Substitutions in a nanobody designed against TsaE

The target is the tRNA threonylcarbamoyladenosine biosynthesis protein TsaE from Desulfovibrionaceae: MKSLSVVLSDARATEELGRAMAASLSSRPGFALLLEGDLGAGKTTLVRGLVGALPGAHAAEVASPSFTICNLYPTEPAIAHYDLYRLEGQAPGDDLLDDLETVDTLVIVEWAQYLVGPGRPEERVECLLSSREKGRKAVFRAQGQKAEGFLDSLARKLVAMSVPFQSPTGDDT

The starting binder is a nanobody of 115 residues: QLQLVESGGGLVQAGGSMRLSCAASRNFGISSTGWHRQAPGKQRELVAKIMGRRALYADSVKGRFTISRDNTKNTVYLQMNSLKVEDTAVYYCAAALKRDNTEYWGQGTQVTVSS

Folding the sequences together gives this model.
Amino acid sequence: MKSLSVVLSDARATEELGRAMAASLSSRPGFALLLEGDLGAGKTTLVRGLVGALPGAHAAEVASPSFTICNLYPTEPAIAHYDLYRLEGQAPGDDLLDDLETVDTLVIVEWAQYLVGPGRPEERVECLLSSREKGRKAVFRAQGQKAEGFLDSLARKLVAMSVPFQSPTGDDT
Amino acid sequence: QLQLVESGGGLVQAGGSMRLSCAASRNFGISSTGWHRQAPGKQRELVAKIMGRRALYADSVKGRFTISRDNTKNTVYLQMNSLKVEDTAVYYCAAALKRDNTEYWGQGTQVTVSS
């Protein structure tokens, strides 16, 4: 599955989507999660839902890492949570580039539109969070086979939770 | 391939200290090195991980354990202070190589904390 979209009525629905994403992760994810969207679009709320549903979550205090640039969470998988708001088109630091090469750590990047050129990993899930008059919309796009496998797992979890979603077919199926 | 050799385990009294060592067979291409532990009848759990110059710790060991790296010896250390009986476990070193789906593990070293 290369694309999936979900309408989110409120912050609780955003956190529930994060929990479904956590349930869809393997211990070795092999892809980066790239979050885009304006301030207040729900990026950190989604991350809180995701992190809060993983083993080891009690040791993680999820907040936007805009001042520290990166927060590390001792979950399974471990999480490196970046916020590139202050990068503003500069090259990403060596820590981010190194972390993007790991398979046993989930790298989550907020403000990922600032991650350009060689900073974009081949295996990635892009998630655009946009505001609506009421609630949010999350649009997922997968690049790479591990990322596509994650969206397949996520879709199955959303069905099991009775959460409506859309997945554009490439054709008559 | 990557080989990992742990050393430094043994018996220690509660409140004591111990240092574990994990020597790697190579120094390049390692994305992370960490320590896990398994107490009898329990699942293996993360204790500490070092990624580049950064470290993360399980909540149960924060402030008591310190993970560090000596690049000249290809060795990662776990300094364990203020040890408690509940720290008794087999401690495993684990490492990941960049872009490798295989996790590499040592054979483990026993740490026993007596009251």
């Amino acid at each position: 599955m290369k694309s999936l979209s979900v309408v989110l009525s409120d912050a609780r629905a955003t956190e529930e989507l994060g929990r479904a994403m956590a349930a869809s992760l393997s211990s070795r994810p092999g892809f980066a999660l790239l979050l885009e969207g304006d301030l207040g679009a729900g990026k950190t709320t989604l991350v809180r839902g995701l992190v809060g549903a993983l083993p080891g979550a009690h040791a993680a205090e999820v907040a936007s890492p805009s001042f520290t640039i990166c927060n590390l969470y001792p979950t399974e998988p471990a999480i490196a949570h970046y916020d590139l708001y202050r990068l503003e088109g500069q090259a990403p630091g060596d820590d981010l580039l190194d972390d993007l090469e790991t398979v046993d750590t989930l790298v989550i990047v907020e403000w990922a539109q600032y991650l350009v050129g060689p900073g974009r990993p081949e295996e990635r899930v892009e998630c655009l969070l946009s505001s609506r008059e009421k609630g949010r919309k999350a649009v997922f796009r997968a690049q790479g086979q591990k990322a596509e496998g994650f969206l397949d797992s996520l879709a199955r979890k959303l069905v099991a939770m009775s959460v409506p979603f859309q997945s554009p077919t490439g054709d008559d199926t | 391939q990557l080989q990992l050799v742990e050393s430094g385990g043994g018996l220690v009294q509660a409140g004591g200290s111990m240092r574990l060592s994990c020597a790697a067979s190579r120094n390049f291409g390692i994305s992370s090195t960490g320590w896990h532990r398994q107490a009898p009848g329990k699942q293996r759990e993360l204790v500490a991980k070092i990624m580049g110059r950064r470290a993360l710790y399980a909540d149960s060991v924060k402030g008591r354990f310190t993970i560090s790296r000596d690049n000249t010896k290809n060795t990662v250390y776990l300094q364990m202070n203020s040890l408690k009986v509940e720290d008794t476990a087999v401690y495993y070193c684990a490492a990941a190589l960049k872009r490798d789906n295989t996790e590499y593990w040592g054979q483990g070293t026993q740490v026993t904390v007596s009251s």

The site on TsaE has an acidic stretch running from a helix (Asp95, Asp98, Asp99, Glu101) into a loop (Thr102 to Thr105, including Asp104). It also takes in an uncharged patch around Leu72, Tyr73 and Pro74, and the basic Arg28. Residues are numbered sequentially along each chain, not by an antibody scheme. All structures and binding effects described here are computed, and none is an experimental observation. Each mutant is made from, and compared with, the current lead, which is initially the starting nanobody.

1. Lys49Arg, in CDR2, is predicted to be damaging. The lysine forms a salt bridge with target Asp104, whereas the mutant has no reliably modelled complex. Since arginine keeps the positive charge, the likely difficulty is fitting its longer side chain and broad guanidinium group.

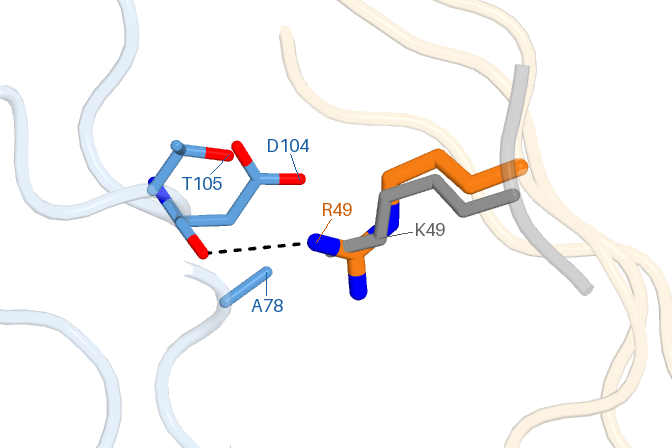
Lys49Arg with the old side chain in gray, the new one in orange, and target Ala78, Asp104 and Thr105 in blue. In every panel, a dashed line is a polar contact in that particular model; the text follows the consensus of the predictions, so the two can differ.

2. Ser32Lys, in CDR1, is predicted to be severely damaging. The serine hydrogen-bonds to target Asp104, and with lysine the nanobody cannot be placed with confidence. A positive charge might seem suited to an aspartate, but this position probably has room only for a short hydrogen-bond donor.

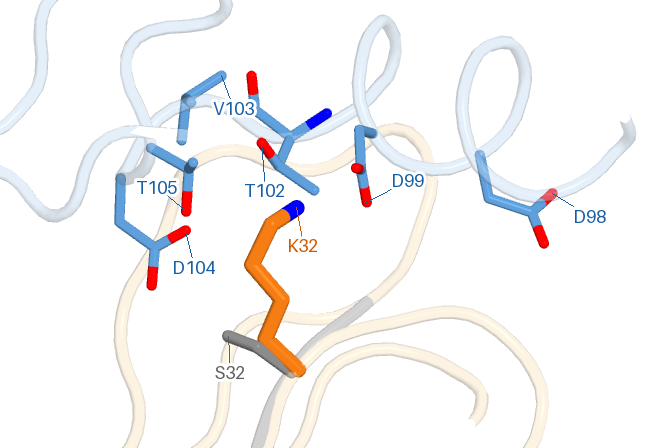
Ser32Lys laid onto the earlier design's pose, with target Asp98, Asp99 and Thr102 to Thr105.

3. For Arg99Pro, in CDR3, the predicted effect is also very damaging. The arginine holds target Glu101 through both a salt bridge and a hydrogen bond between the two backbones. Proline lacks the charge and the amide hydrogen, and it constrains the loop, any of which could explain why no dependable binding mode emerges.

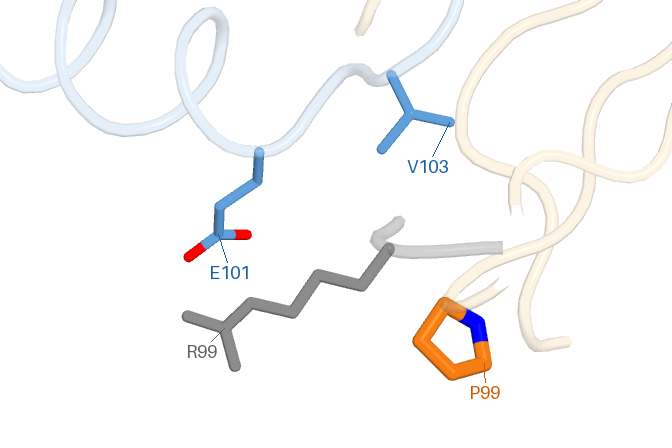
Arg99Pro beside target Glu101 and Val103.

4. Arg99Asn is predicted to be tolerated, leaving the design essentially level. Asparagine gives up the salt bridge to target Glu101 but preserves the backbone hydrogen bond, which suggests that the charge pair is dispensable while the main chain stays in place. The current lead keeps its arginine.

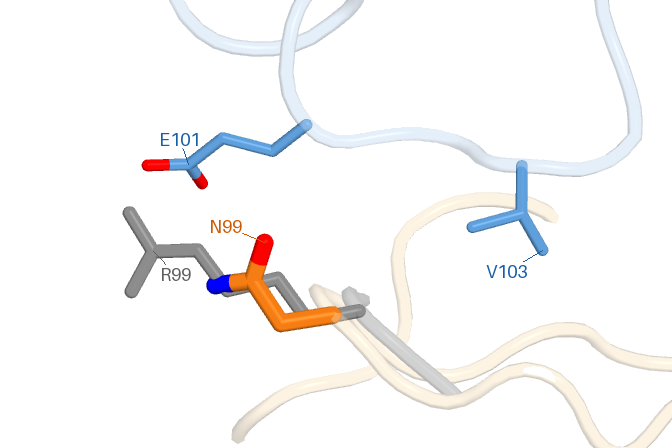
Arg99Asn with target Glu101 and Val103.

5. Ala96Thr, in CDR3, is predicted to be strongly damaging. The alanine only grazes target Asp104, and the threonine mutant has no trustworthy pose. So light a contact hardly explains the loss, though a branched side chain could crowd the aspartate or disturb the base of the binder's loop.

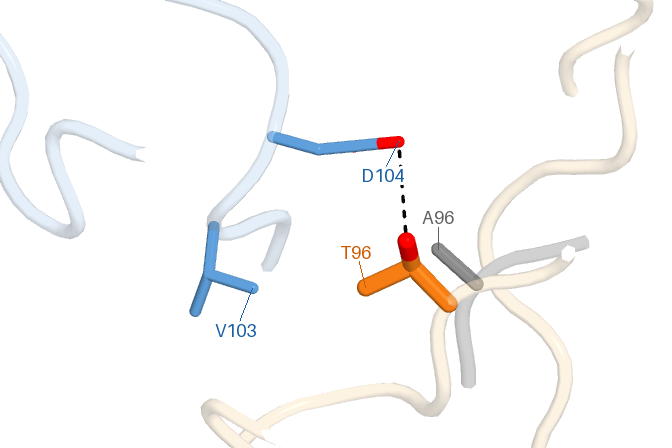
Ala96Thr near target Val103 and Asp104.

6. Arg99Ile comes out as damaging in the prediction. The complex is too uncertain to show whether the backbone bond to target Glu101 survives. Asparagine also removes the charge and is tolerated, so isoleucine's hydrophobic, beta-branched side chain is the more plausible cause.

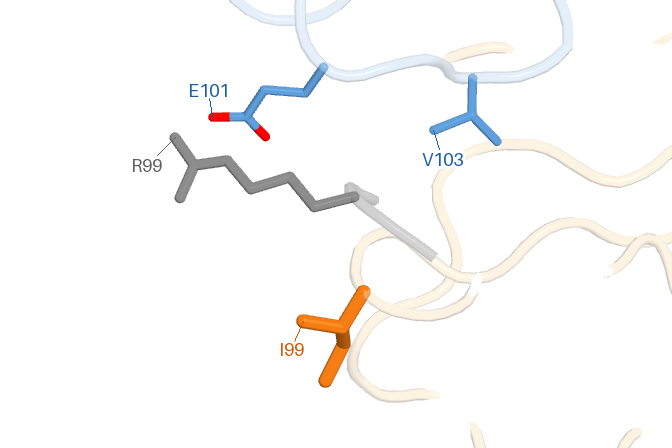
Arg99Ile alongside target Glu101 and Val103.

7. Asp100Thr, in CDR3, is predicted to be advantageous and becomes the current lead. The aspartate makes a backbone hydrogen bond to target Arg28, while the threonine merely brushes target Val103. The gains lie elsewhere: binder Ser31 hydrogen-bonds to target Thr102, and binder Ala96 and Asn101 settle against target Asp104 and Val103, respectively. Removing a negative charge may let the nanobody sit more closely on this acidic surface.

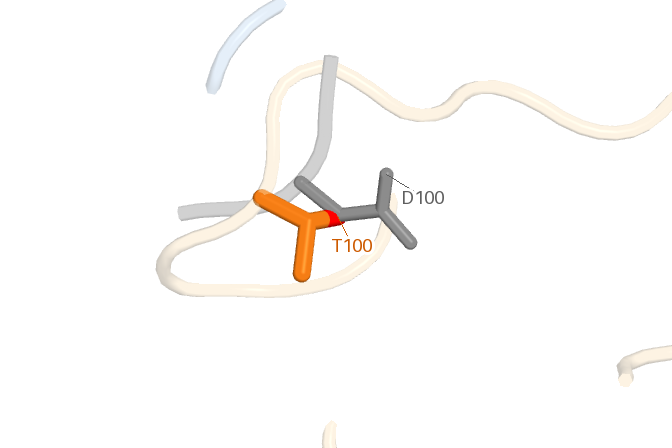
Asp100Thr, with no target residue near enough to draw.

8. Met51Gln, in CDR2, is predicted to be highly damaging. The methionine rests against target Thr105, and the glutamine mutant yields no convincing complex. The two side chains are similar in length, so the inference is that this contact needs a nonpolar surface and cannot satisfy a polar amide.

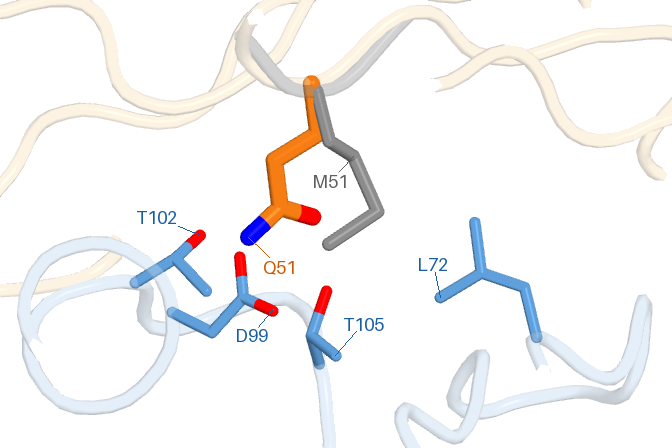
Met51Gln superposed on the earlier design's pose, with target Leu72, Asp99, Thr102 and Thr105.

9. The prediction for Thr33Ile, in CDR1, is advantageous, and it joins Asp100Thr in the current lead. Neither residue makes a persistent contact with TsaE, and binder Asn101 loses its packing against target Val103, so the contacts do not explain the gain. Isoleucine may help support CDR1 from within the nanobody, but that is conjecture.

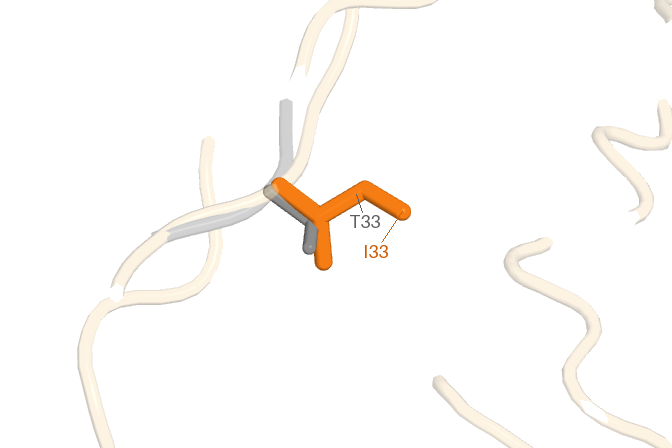
Thr33Ile, with no target residue within drawing distance.

10. Glu103Asp, in CDR3, is predicted to be damaging. The glutamate lies against target Arg28 and Asp104, forming a salt bridge with the first while bringing like charge close to the second. Aspartate keeps the Arg28 interactions but loses touch with Asp104, and binder Thr100 and Asn101 gain backbone hydrogen bonds to that arginine. The longer side chain's packing appears to be worth more than the new bonds and the relief from repulsion.

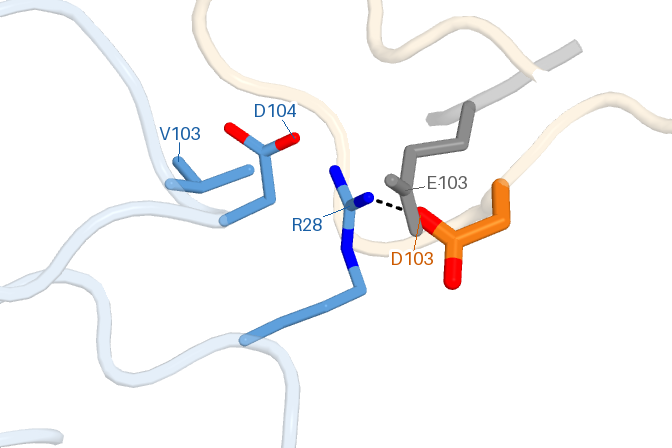
Glu103Asp with target Arg28, Val103 and Asp104.

11. Ser31Gln, in CDR1, is predicted to be advantageous and is carried into the current lead with Thr33Ile/Asp100Thr. Serine sits against target Thr102; glutamine keeps that contact and also reaches target Asp98. A longer, neutral polar side chain plausibly covers more of the acidic helix without being repelled. Elsewhere, binder Asp59 is no longer close to the like-charged target Glu61, which may contribute.

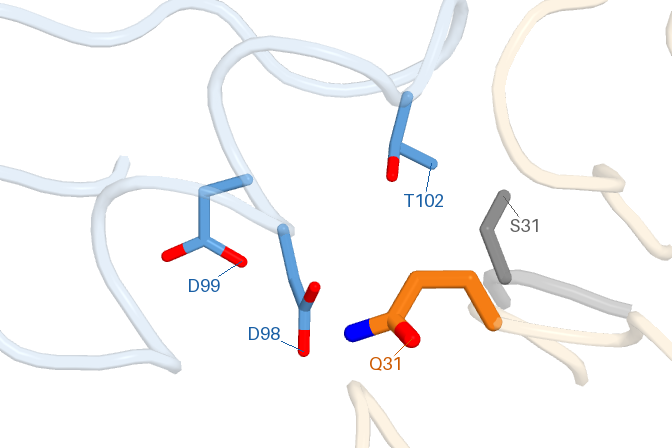
Ser31Gln near target Asp98, Asp99 and Thr102.

12. With Arg54Gly, in CDR2, the predicted effect is severely damaging. The arginine forms salt bridges with target Asp95 and Asp99, hydrogen-bonds to target Tyr82, and lies against target Leu72 and Asp95. Its aliphatic stem and charged tip suit a place where hydrophobic and acidic surfaces meet. Glycine offers neither, which probably explains the absence of a well-defined complex.

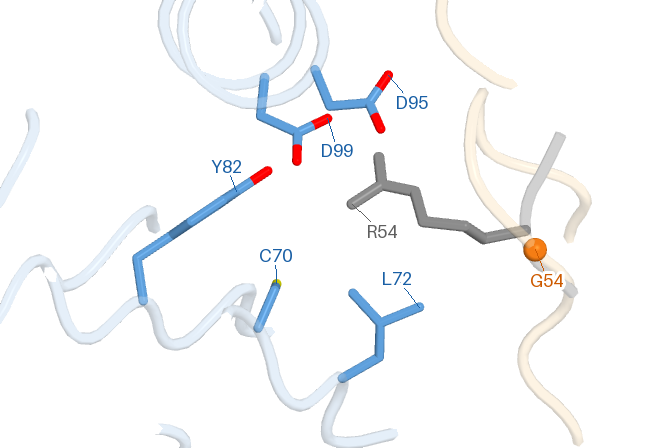
Arg54Gly among target Cys70, Leu72, Tyr82, Asp95 and Asp99.

13. Arg99Asp is predicted to be damaging. Arginine's backbone bond, packing and salt bridge with target Glu101 all disappear, and the aspartate finds no lasting partner. Binder Gln31 and Lys98 also lose their contacts with target Asp98, including the lysine's salt bridge. Given that the similarly shaped asparagine is tolerated in the starting design, charge repulsion probably pushes the loop away from the acidic helix.

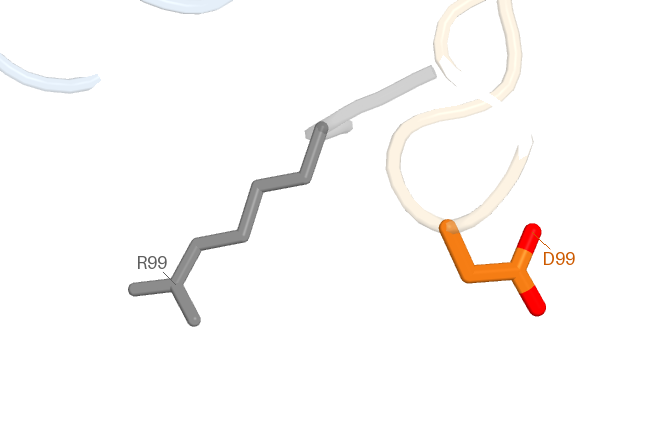
Arg99Asp with the old binder laid onto the new pose and no target residue close enough to draw.

14. Lys98Ala, in CDR3, is predicted to be very damaging. The lysine lies along target Asp98 and forms a salt bridge with it, whereas alanine makes only a glancing contact with target Glu101. Losing both reach and positive charge seems to remove an important hold on the helix, although this mutant cannot separate the two.

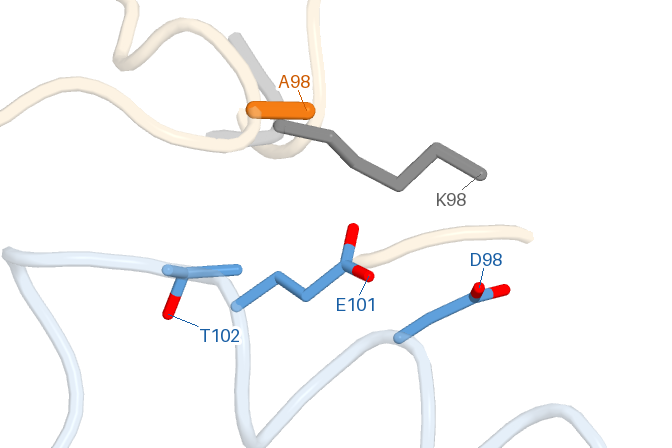
Lys98Ala with target Asp98, Glu101 and Thr102.

15. Leu56Ile, in CDR2, is strongly damaging according to the prediction. Leucine nestles against target Leu72, Tyr73 and Pro74, but its isomer leaves the binding orientation uncertain. Size and hydrophobicity are nearly unchanged, so the fit apparently depends on where the side chain branches.

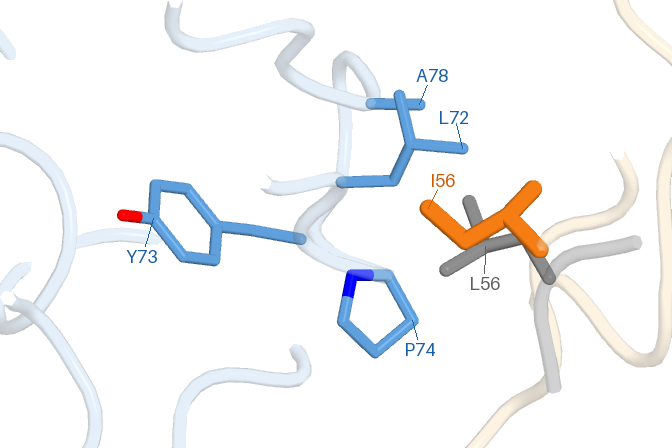
Leu56Ile beside target Leu72, Tyr73, Pro74 and Ala78.

16. Leu56Gln is likewise predicted to be severely damaging. No reliable arrangement replaces leucine's contacts with target Leu72, Tyr73 and Pro74. Glutamine avoids beta branching but brings a polar amide to a largely nonpolar patch. Taken with the isoleucine result, this suggests that the position needs both leucine's shape and its hydrophobicity.

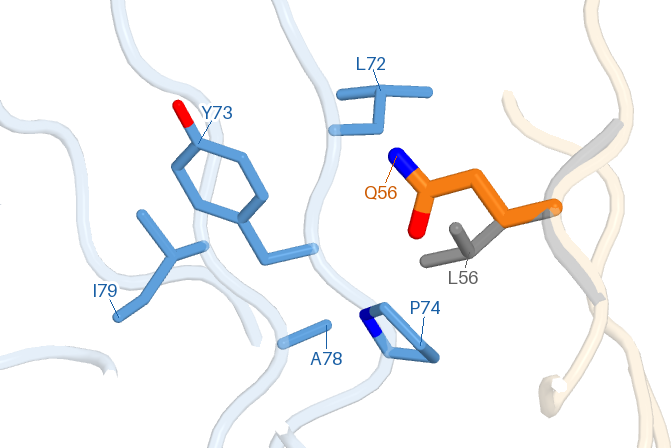
Leu56Gln laid onto the earlier design's pose, with target Leu72, Tyr73, Pro74, Ala78 and Ile79.

The best design in the series is Ser31Gln/Thr33Ile/Asp100Thr, which has a confidently modelled interface and is predicted to be far better than the start: QLQLVESGGGLVQAGGSMRLSCAASRNFGIQSIGWHRQAPGKQRELVAKIMGRRALYADSVKGRFTISRDNTKNTVYLQMNSLKVEDTAVYYCAAALKRTNTEYWGQGTQVTVSS

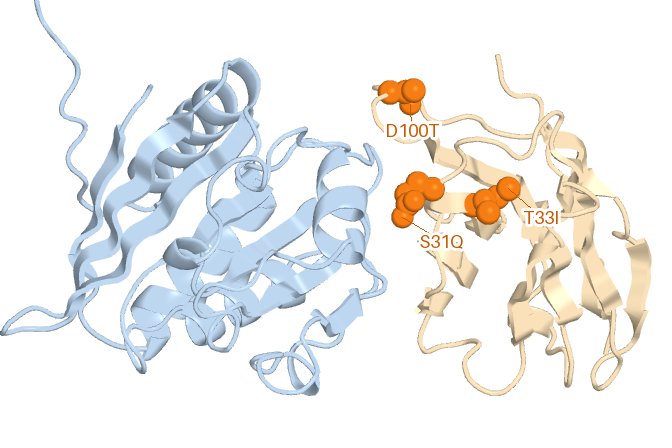
The whole final complex, with TsaE in pale blue, the nanobody in pale orange and the side chains of Ser31Gln/Thr33Ile/Asp100Thr as orange spheres.

Against this target, the predictions favor well-placed positive charges facing the acidic stretch: binder Arg54 for target Asp95 and Asp99, binder Lys98 for target Asp98, and binder Lys49 for target Asp104. Fit appears especially strict around that last aspartate, where the binder does best with small Ser32 and Ala96 and with lysine over arginine at position 49. Binder Glu103 pairs with target Arg28 and is preferred to the shorter aspartate. Binder position 99 seems to need a residue that preserves the backbone bond to target Glu101, as arginine and asparagine do, so proline, isoleucine and aspartate are disfavored.

The predictions also favor nonpolar binder residues at positions 51 and 56: methionine against target Leu72 and Thr105, and leucine against target Leu72, Tyr73 and Pro74. Around these anchors, they prefer the binder's Gln31, which reaches the helix, along with Ile33 and Thr100, whose benefits look indirect. They argue against acidic residues at binder positions 99 and 100, added bulk near target Asp104, truncation of binder Arg54 or Lys98, and polar or differently branched side chains at the hydrophobic contacts.